# Reshaping a Nanobody Interface on a Bacterial DUF2188 Domain

## The surface and the starting design

The surface covered by this nanobody is built mostly from loops. One part is polar and carries charge; beside it lies a more hydrophobic part with an exposed tryptophan. It belongs to a bacterial DUF2188 domain-containing protein. Structures and binding outcomes alike were computed, by a structure prediction model that scored the interface; nothing was measured.

Target sequence: MTNSYAPEVQCDHSGKWYGNALRFASESEAQKNVRDLASRWTLVHNTRVVPSEDPPNYRWDDTLGLVRITGGDDKHVAPDHTATL

Starting nanobody sequence: QVQLVESGGGLVQAGGSLRLSCAASGRTFDIIVMGWFRQAQGKEREFVATISWSDGTTYYTNSVKGRFTISRDDATNTVYLQMNSLKPEDTAIYYCAAIALRRDSYGRPLDPSEYWGQGTQVTVSS

Computed backbone of the complex, before any changes:
């Protein structure tokens, strides 16, 4: 059962994929996040997005980047950029 | 946060050897991977070598294979680059890089970050 999409990277040539805590509601958002991360992190040499059963916790805004989802549609909650790989 | 401190750079004749060290320090963290990049004057930074903390896998750019050896010391979170049979084209600033998973004061994992040292100059004279 897919509830979210998670970014993953390879960074050590072991064949292992490393994830983080970010969970996006759409595959497109997760792909934008992992592409942005790979553009900034020199050690990353592969990226992917995998389905997850975890609930979403972030969305990707084309201007702001990461924006935390806080319990529904509270428009007064400021964006939170603390969960970057 | 994690700090990376390189040492061991210097001037050496072609055919000689140097050993670079990079020590990671800071608050509680787990290293995922450490490695070396280099940048010669007027050129883009290039990958040299990495070592995985998960299983010890090493990986080298083709131009250094057989001459350079990367190794690690888990107890001190230190990576070494033994550089043998040095050539003038190895002259560059060598940068240590790492991806590390940080932990809070309760030992819970925080998201990983990529860290860089300030670099150490290696000059190989002909």
């Amino acid at each position: 059962m897919t509830n979210s999409y998670a970014p993953e990277v390879q960074c050590d040539h072991s064949g292992k994929w490393y994830g983080n805590a970010l969970r996006f509601a759409s595959e497109s958002e997760a792909q934008k996040n992992v592409r942005d991360l790979a553009s900034r992190w020199t050690l990353v040499h592969n990226t992917r997005v995998v389905p997850s059963e975890d609930p979403p916790n972030y969305r990707w805004d084309d201007t702001l980047g990461l924006v935390r989802i806080t319990g529904g549609d509270d428009k007064h909650v400021a964006p939170d950029h603390t969960a970057t790989l | 946060q994690v700090q990376l401190v390189e040492s061991g750079g210097g001037l050496v004749q072609a055919g000689g050897s140097l050993r670079l060290s990079c020590a990671a320090s800071g608050r509680t963290f787990d290293i995922i991977v450490m490695g070396w990049f280099r940048q010669a004057q007027g050129k883009e930074r290039e990958f040299v070598a990495t070592i995985s903390w998960s299983d010890g896998t090493t990986y080298y750019t083709n131009s250094v294979k057989g001459r350079f050896t990367i190794s690690r010391d888990d107890a001190t979170n230190t990576v070494y680059l033994q550089m043998n049979s040095l050539k003038p084209e190895d002259t560059a600033i060598y940068y240590c890089a790492a991806i590390a998973l940080r932990r809070d004061s309760y030992g819970r994992p925080l998201d990983p970050s990529e860290y860089w040292g300030q670099g150490t100059q290696v000059t190989v004279s002909s």

Residues are numbered sequentially along each chain. The target's polar stretch includes Asp12, His13, Ser14, Lys16 and Tyr18, and its hydrophobic stretch centres on Trp41 and Leu43. In the starting design, binder CDR2 faced the first: Ser52 hydrogen-bonded to Asp12, Ser54 to Tyr18, and Tyr59 packed on His13. Binder CDR3 faced the second, with Ile99 on Cys11, Trp41 and Leu43. From CDR1, Ile32 met Tyr18 and Val33 met Cys11 and Asp12.

## 1. p.Val33Thr, p.Asp111Glu and p.Ser113Glu

This variant changed one CDR1 residue and two in CDR3. Its predicted affinity was at parity with the current lead, the starting design, which was kept. Binder Thr33 packed on target Cys11 and Asp12 just as Val33 had. In a shifted pose, residue 111 moved from grazing Ala83, Thr84 and Leu85 to grazing Asn20 and Ala21, while residue 113 still only brushed Trp41. Threonine resembles valine in size and glutamate keeps aspartate's charge, so a small net effect is plausible.

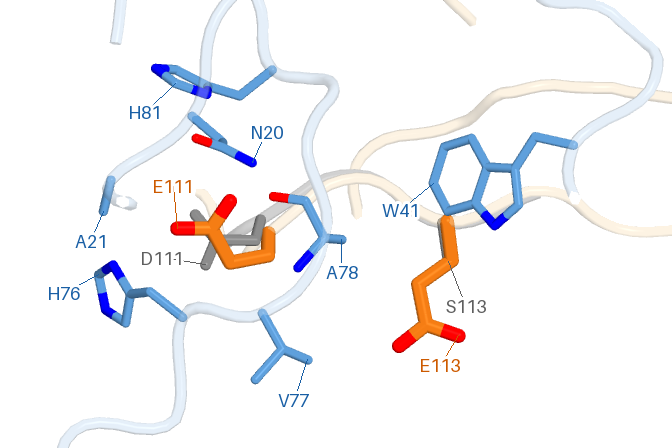
Close-up of p.Asp111Glu and p.Ser113Glu, with the old binder laid onto the new pose: old side chains gray, new ones orange, and target residues Asn20, Ala21, Trp41, His76, Val77, Ala78 and His81 blue. In every panel, a dashed line is a polar contact in that particular model; some don't hold up in repeat predictions, and the text doesn't count them.

## 2. p.Ile32Arg, p.Ser54Ala and p.Ser113Ile

Set against the current lead, this variant was predicted to bind less well, and the lead stood. Binder Ile32 had packed on target Tyr18, and Ser54 had hydrogen-bonded to the same residue. The model gave no dependable placement for the variant, so its new contacts cannot be read. Losing a hydrophobic side chain and a serine hydroxyl together may have hurt, but the three mutations cannot be separated.

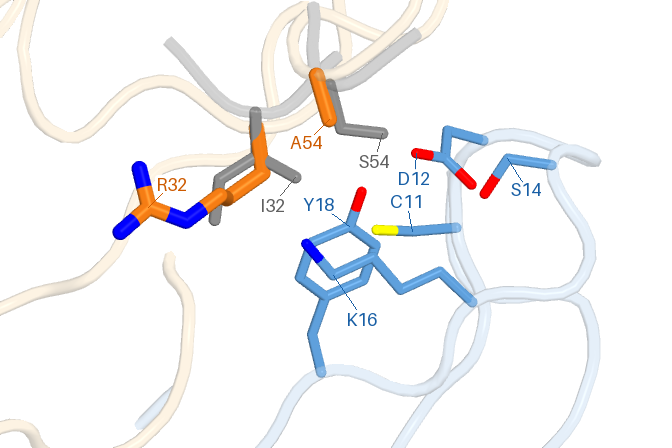
Close-up of p.Ile32Arg and p.Ser54Ala, with the variant laid onto the earlier design's pose, beside target Cys11, Asp12, Ser14, Lys16 and Tyr18.

## 3. p.Pro112Leu

This single CDR3 mutation looked, by prediction, like a far better binder than the current lead, and it became the new lead. Pro112 had packed on target Leu85; Leu112 packed on Tyr18, Gly19 and Trp41. The pose shifted, and other binder residues gained contacts: Ser54 with Lys16, Thr57 with His13 and Pro109 with Asn20. Leucine's hydrophobic side chain extends further than proline's compact ring, which probably helped it meet the two aromatic residues.

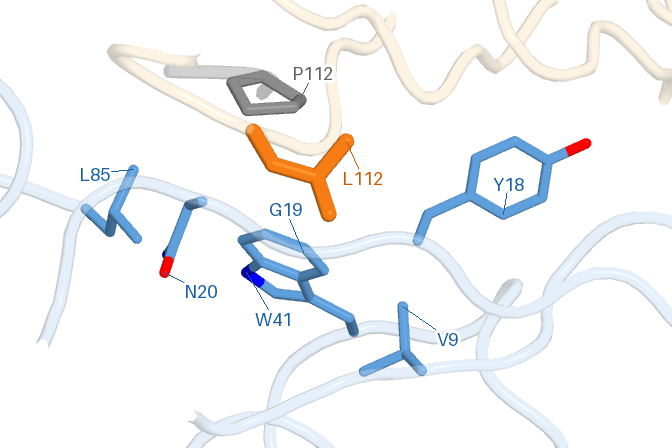
Close-up of p.Pro112Leu with target Val9, Tyr18, Gly19, Asn20, Trp41 and Leu85.

## 4. p.Ser52Thr, p.Tyr59Phe and p.Ser113Ala

With these mutations the modelled interaction was severely undermined, and the Leu112 lead was retained. Binder Thr52 kept the hydrogen bond to target Asp12 but lost serine's packing there. Phe59 still packed on His13, and Ala113 still only skimmed Trp41. Asp55 gained a salt bridge with Lys16, yet Ser54 lost its contacts with Lys16 and Tyr18, and Thr57 lost His13. Threonine's extra bulk at position 52 may have disturbed this region, though the mutations came together.

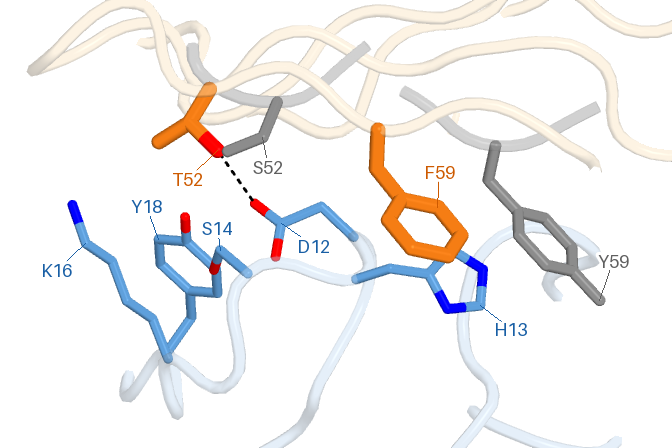
Close-up of p.Ser52Thr and p.Tyr59Phe with target Asp12, His13, Ser14, Lys16 and Tyr18.

## 5. p.Leu101Trp, p.Leu112Ile and p.Ser113Pro

Predicted affinity showed a large loss for this CDR3 variant, so the lead did not change. Binder Trp101 gained packing on target Tyr18, Gly19 and Asn20, and Pro113 packed on Trp41. Ile112, however, touched Tyr18 and Trp41 only lightly, where Leu112 had packed firmly. Ile99 also lost Trp41, and Thr57 lost His13. Isoleucine branches closer to the backbone than leucine, which may have shortened its reach; the other two mutations could also have contributed.

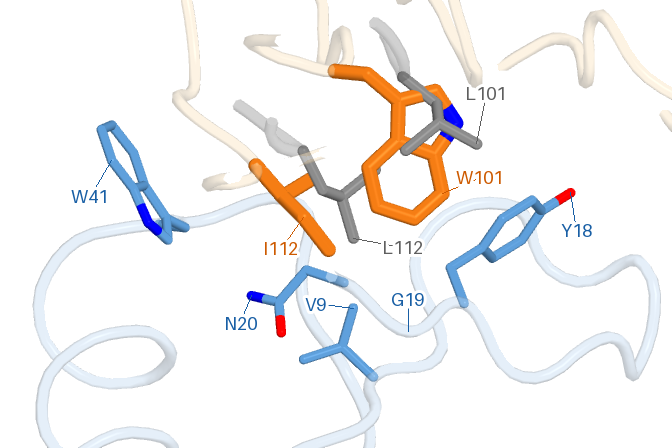
Close-up of p.Leu112Ile and p.Leu101Trp with target Val9, Tyr18, Gly19, Asn20 and Trp41.

## 6. p.Tyr59Leu, p.Ala97Ile and p.Leu110Lys

Compared with the current lead, this variant was predicted to be the superior binder, and it was carried forward. Binder Leu59 packed on target His13, as Tyr59 had. Ile97 packed on Leu43, which Ala97 had merely grazed, and Lys110 formed a backbone-to-backbone hydrogen bond with Ala21. In CDR2, Ser54 gained a hydrogen bond to Asp12 and Asp55 packed on Ser14; in CDR1, Ile32 reached Asp12. Glu114 lost its packing on Leu43. No single mutation can be credited, and Lys110's new bond did not directly involve its charged side chain.

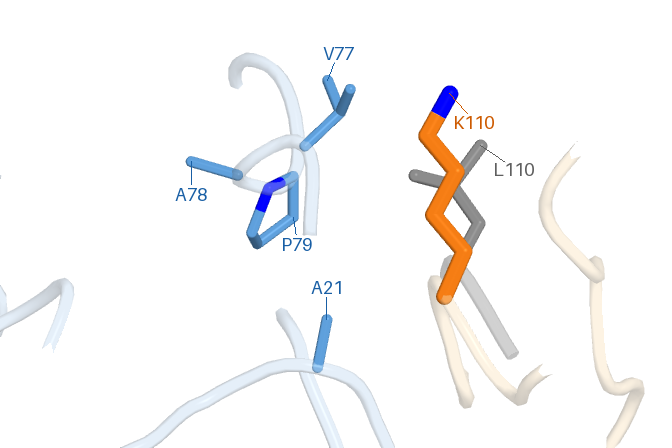
Close-up of p.Leu110Lys with target Ala21, Val77, Ala78 and Pro79.

## 7. p.Leu59Tyr, p.Lys110Trp and p.Ser113Met

This variant looked like a worse binder than the current lead in the model, and was not adopted. Binder Tyr59 held its packing on target His13, but Trp110 lost the backbone hydrogen bond with Ala21. Met113 packed on Trp41, replacing a hydrogen bond from Ser113's side chain to the backbone of Ala83. The contacts of Ile32 and Ser54 with Asp12, and of Asp55 with Ser14, also disappeared. Tryptophan's bulk may have been hard to fit at position 110, but the mutations are not separable.

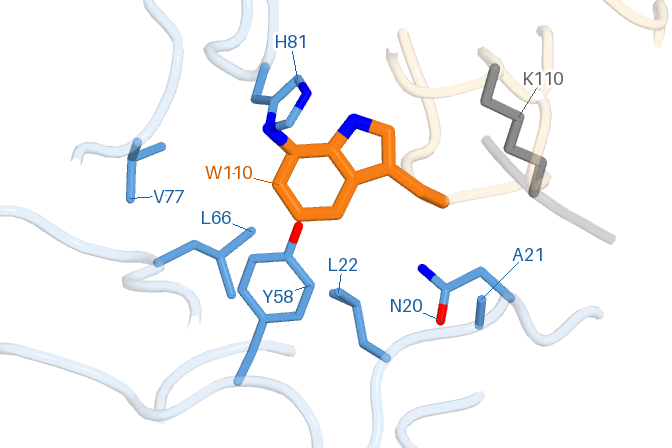
Close-up of p.Lys110Trp with target Asn20, Ala21, Leu22, Tyr58, Leu66, Val77 and His81.

## 8. p.Ile99Tyr, p.Leu112Asn and p.Ser113Leu

Due to these three CDR3 mutations, the interaction was predicted to be badly undermined, and the lead stayed in place. Binder Ile99 had packed on target Cys11, Trp41 and Leu43. Leu112 had covered Tyr18, Trp41 and Leu85, and shared a backbone-to-backbone hydrogen bond with Leu85. No trustworthy pose emerged to show what replaced them. Polar asparagine is probably a poor substitute for leucine against such hydrophobic neighbours.

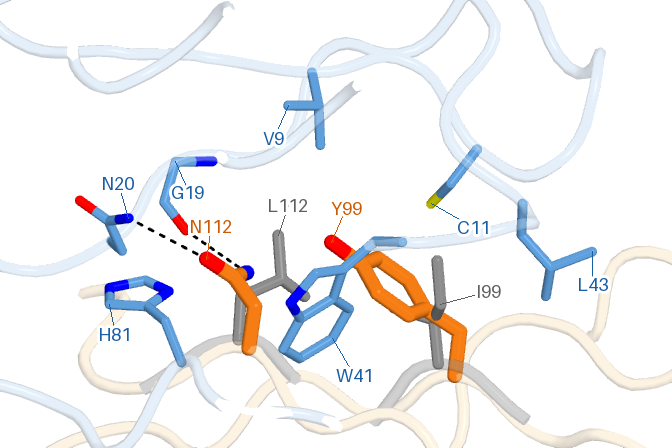
Close-up of p.Leu112Asn and p.Ile99Tyr with target Val9, Cys11, Gly19, Asn20, Trp41, Leu43 and His81.

## 9. p.Leu59Tyr, p.Lys110Arg and p.Leu112Pro

Here the predicted affinity fell, and the current lead was kept. Binder Tyr59 again packed on target His13. Arg110 lost the backbone hydrogen bond with Ala21 and only grazed Asp74. Pro112 kept Trp41 and Leu85 but lost Tyr18 and the backbone hydrogen bond with Leu85. The contacts of Ile32, Ser54 and Asp55 with Asp12 and Ser14 went too. Proline's compact ring probably covered less of the surface than leucine, although the other mutations may share the blame.

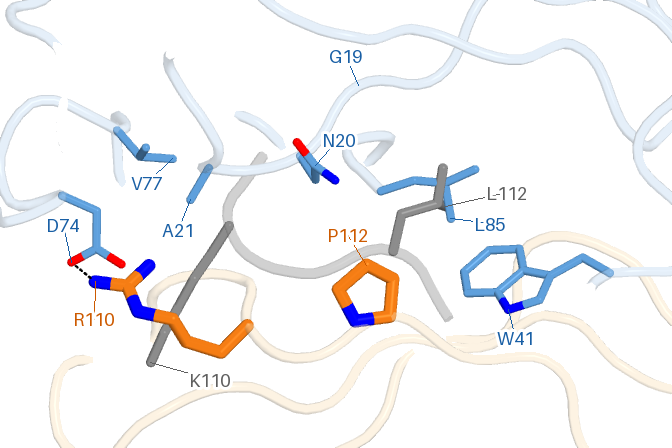
Close-up of p.Leu112Pro and p.Lys110Arg with target Gly19, Asn20, Ala21, Trp41, Asp74, Val77 and Leu85.

## 10. p.Arg108Trp

Tested alone against the current lead, this CDR3 mutation was predicted to give inferior binding, and the lead held. Binder Arg108 had packed on and hydrogen-bonded to target His76, despite lying near the like-charged Lys75. Trp108 kept only the packing. Elsewhere, Ile32 lost Asp12 and Lys110 lost its backbone bond with Ala21, while Ser113 gained packing on Trp41. Exchanging a charged, strongly hydrogen-bonding side chain for a largely hydrophobic one may explain the loss.

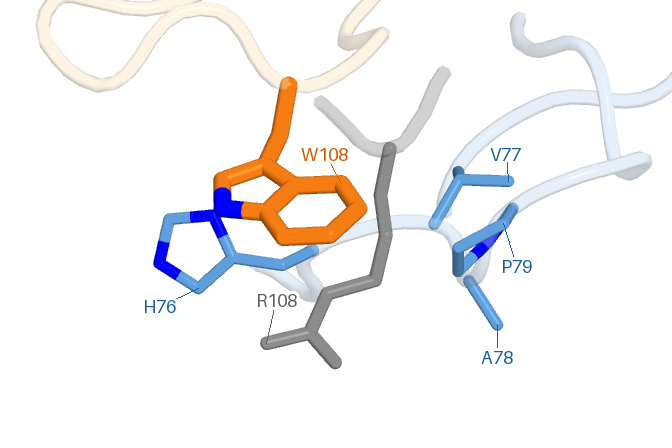
Close-up of p.Arg108Trp, with the old binder laid onto the new pose, beside target His76, Val77, Ala78 and Pro79.

## 11. p.Ile32Ser, p.Asp111Ser and p.Ser113Arg

The model made this variant look like a far worse binder than the current lead, which was retained. The binder settled in a different pose. Ile32 had packed on target Asp12 and Tyr18; Ser32 instead used its side chain to hydrogen-bond to the backbone of Arg40. Asp111 had packed on Pro79 and Ser113 had bonded to the backbone of Ala83, but their replacements held no steady contact. Small, polar serine probably could not replace isoleucine's hydrophobic surface, though it was not tested alone.

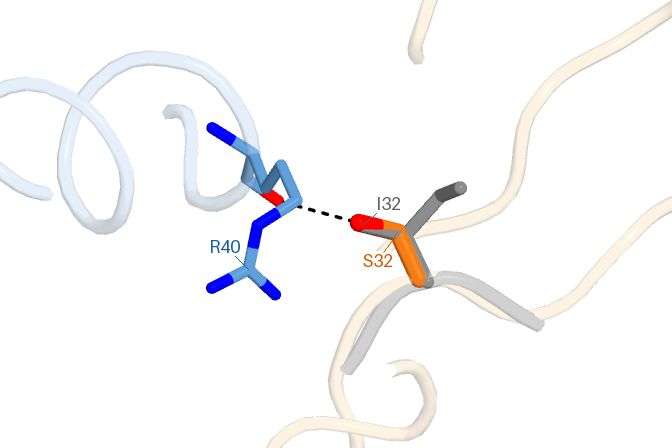
Close-up of p.Ile32Ser, with the old binder laid onto the new pose, beside target Arg40.

## 12. p.Ile97Val, p.Arg108Ser and p.Leu112Thr

With these mutations the interaction was predicted to be weakened, and the lead was unchanged. Binder Val97 still packed on target Leu43, but Ser108 lost His76. Thr112 kept Trp41 and Leu85 while losing Tyr18 and the backbone hydrogen bond with Leu85. Contacts from Ile32 to Asp12, Asp55 to Ser14 and Pro109 to Asn20 vanished as well. Threonine is shorter and more polar than leucine, which may be part of the reason.

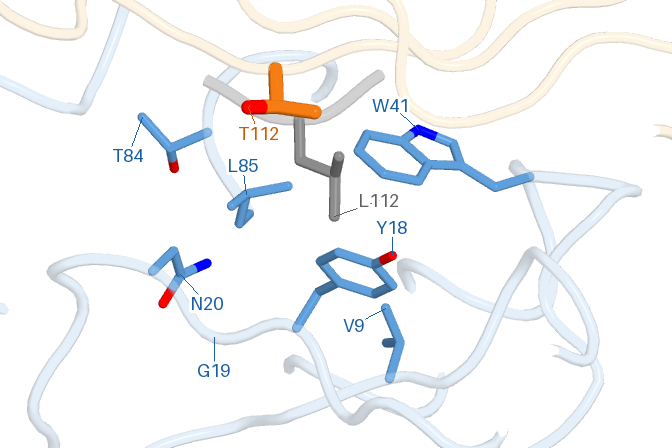
Close-up of p.Leu112Thr with target Val9, Tyr18, Gly19, Asn20, Trp41, Thr84 and Leu85.

## 13. p.Ile97Ala, p.Lys110Leu and p.Asp111Glu

This variant showed a predicted affinity gain and became the current lead. It restored the starting residues at binder positions 97 and 110. Ala97 only grazed target Leu43, but Glu114 regained packing there. Leu110 preserved the backbone hydrogen bond with Ala21. Glu111 exchanged packing on Pro79 for light contact with Asn20 and Thr82, while Arg108 lost His76 and Pro109 lost Asn20. With contacts both gained and lost, the interface does not clearly explain the improvement.

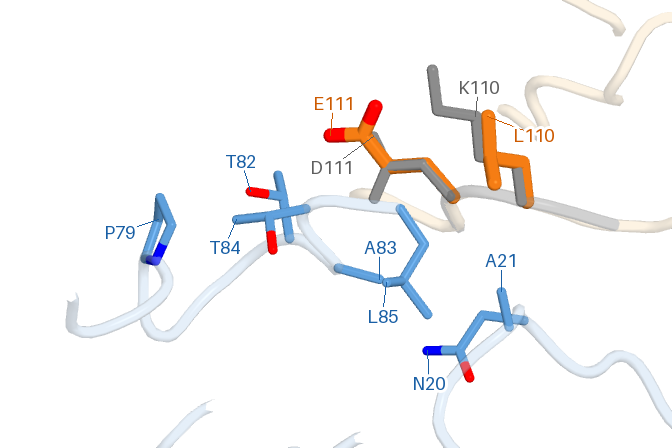
Close-up of p.Lys110Leu and p.Asp111Glu with target Asn20, Ala21, Pro79, Thr82, Ala83, Thr84 and Leu85.

## 14. p.Ser52Tyr

Against the current lead, this lone CDR2 mutation was predicted to be greatly inferior, and it was set aside. Binder Ser52 had both hydrogen-bonded to and packed on target Asp12. The variant's placement was too uncertain to show what Tyr52 did. Tyrosine can also hydrogen-bond, so its much greater size is the likelier problem.

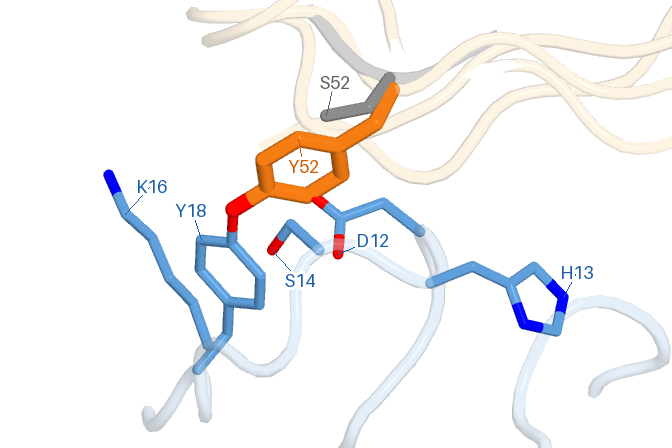
Close-up of p.Ser52Tyr, with the variant laid onto the earlier design's pose, beside target Asp12, His13, Ser14, Lys16 and Tyr18.

## 15. p.Ser52Asn

This variant, too, looked like a much worse binder than the current lead by prediction, and the lead remained. The same binder contacts with target Asp12 were at stake, and again no reliable pose was found. Asparagine is polar but larger than serine, so limited space at this position is a reasonable inference.

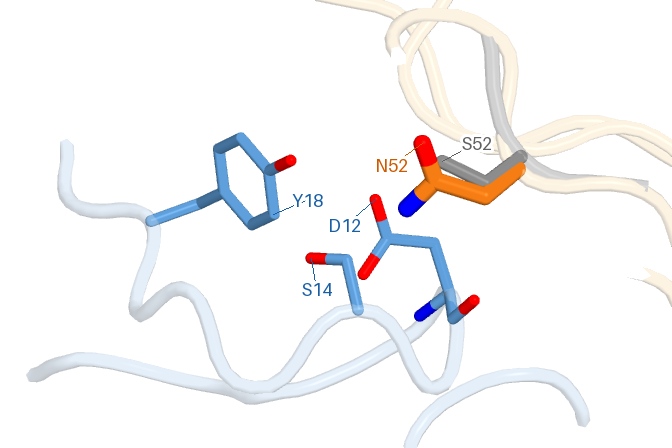
Close-up of p.Ser52Asn, with the variant laid onto the earlier design's pose, beside target Asp12, Ser14 and Tyr18.

## 16. p.Leu110Ala

Due to this mutation, the predicted interaction was essentially undisturbed, and the current lead was kept. Binder Ala110 retained the backbone hydrogen bond with target Ala21, though Ile32 lost its packing on Asp12. Because the bond at position 110 runs through the backbone, trimming the side chain probably mattered little.

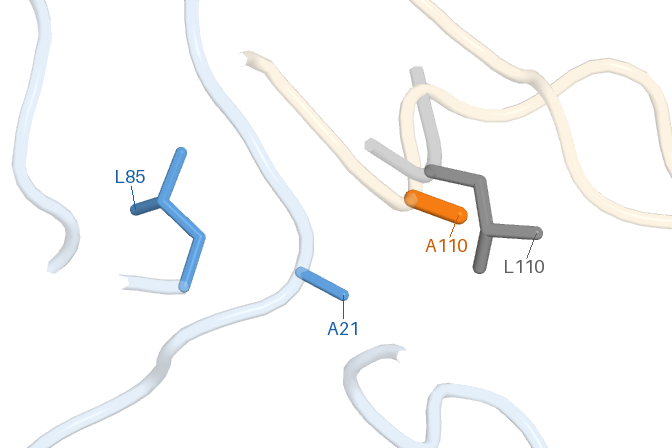
Close-up of p.Leu110Ala with target Ala21 and Leu85.

## The final design

The best design overall was variant 13, predicted to bind far better than the starting nanobody. It differs from that start by p.Tyr59Leu, p.Asp111Glu and p.Pro112Leu.

Final nanobody sequence: QVQLVESGGGLVQAGGSLRLSCAASGRTFDIIVMGWFRQAQGKEREFVATISWSDGTTLYTNSVKGRFTISRDDATNTVYLQMNSLKPEDTAIYYCAAIALRRDSYGRPLELSEYWGQGTQVTVSS

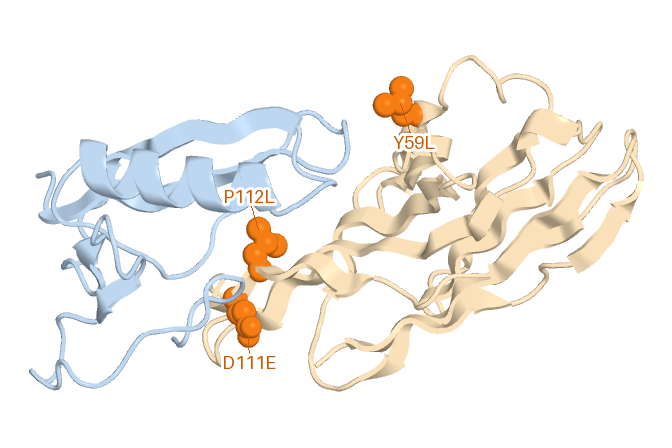
The whole final complex, with the target pale blue, the binder pale orange, and the side chains of Leu59, Glu111 and Leu112 as orange spheres.

## What this target wants from a binder

The predictions favor a small serine at binder position 52, against target Asp12. Tyrosine and asparagine each failed there alone, and threonine did so in company, so bulk is best avoided. Nearby, Ser54 can hydrogen-bond to Asp12 and Tyr18, although its replacement was never isolated.

Position 112 calls for leucine, which meets Tyr18 and Trp41. Its gain over proline was shown alone; isoleucine, asparagine and threonine fared worse only alongside other mutations. Hydrophobic residues also appear to suit position 32, near Asp12 and Tyr18, and position 99, over Cys11, Trp41 and Leu43, with the same reservation.

At position 110, the backbone hydrogen bond with Ala21 seems to matter more than the side chain: leucine and alanine were nearly equivalent, while the variants with tryptophan or arginine lost the bond and ranked lower. Position 59 packed on His13 with every residue tried; leucine is favored, but only from combined mutations. Arg108 is worth keeping over tryptophan, yet its His76 contact is not essential, since the final design lacks it. Ser113 is the cautious choice, as no variant that changed it improved the predicted binding.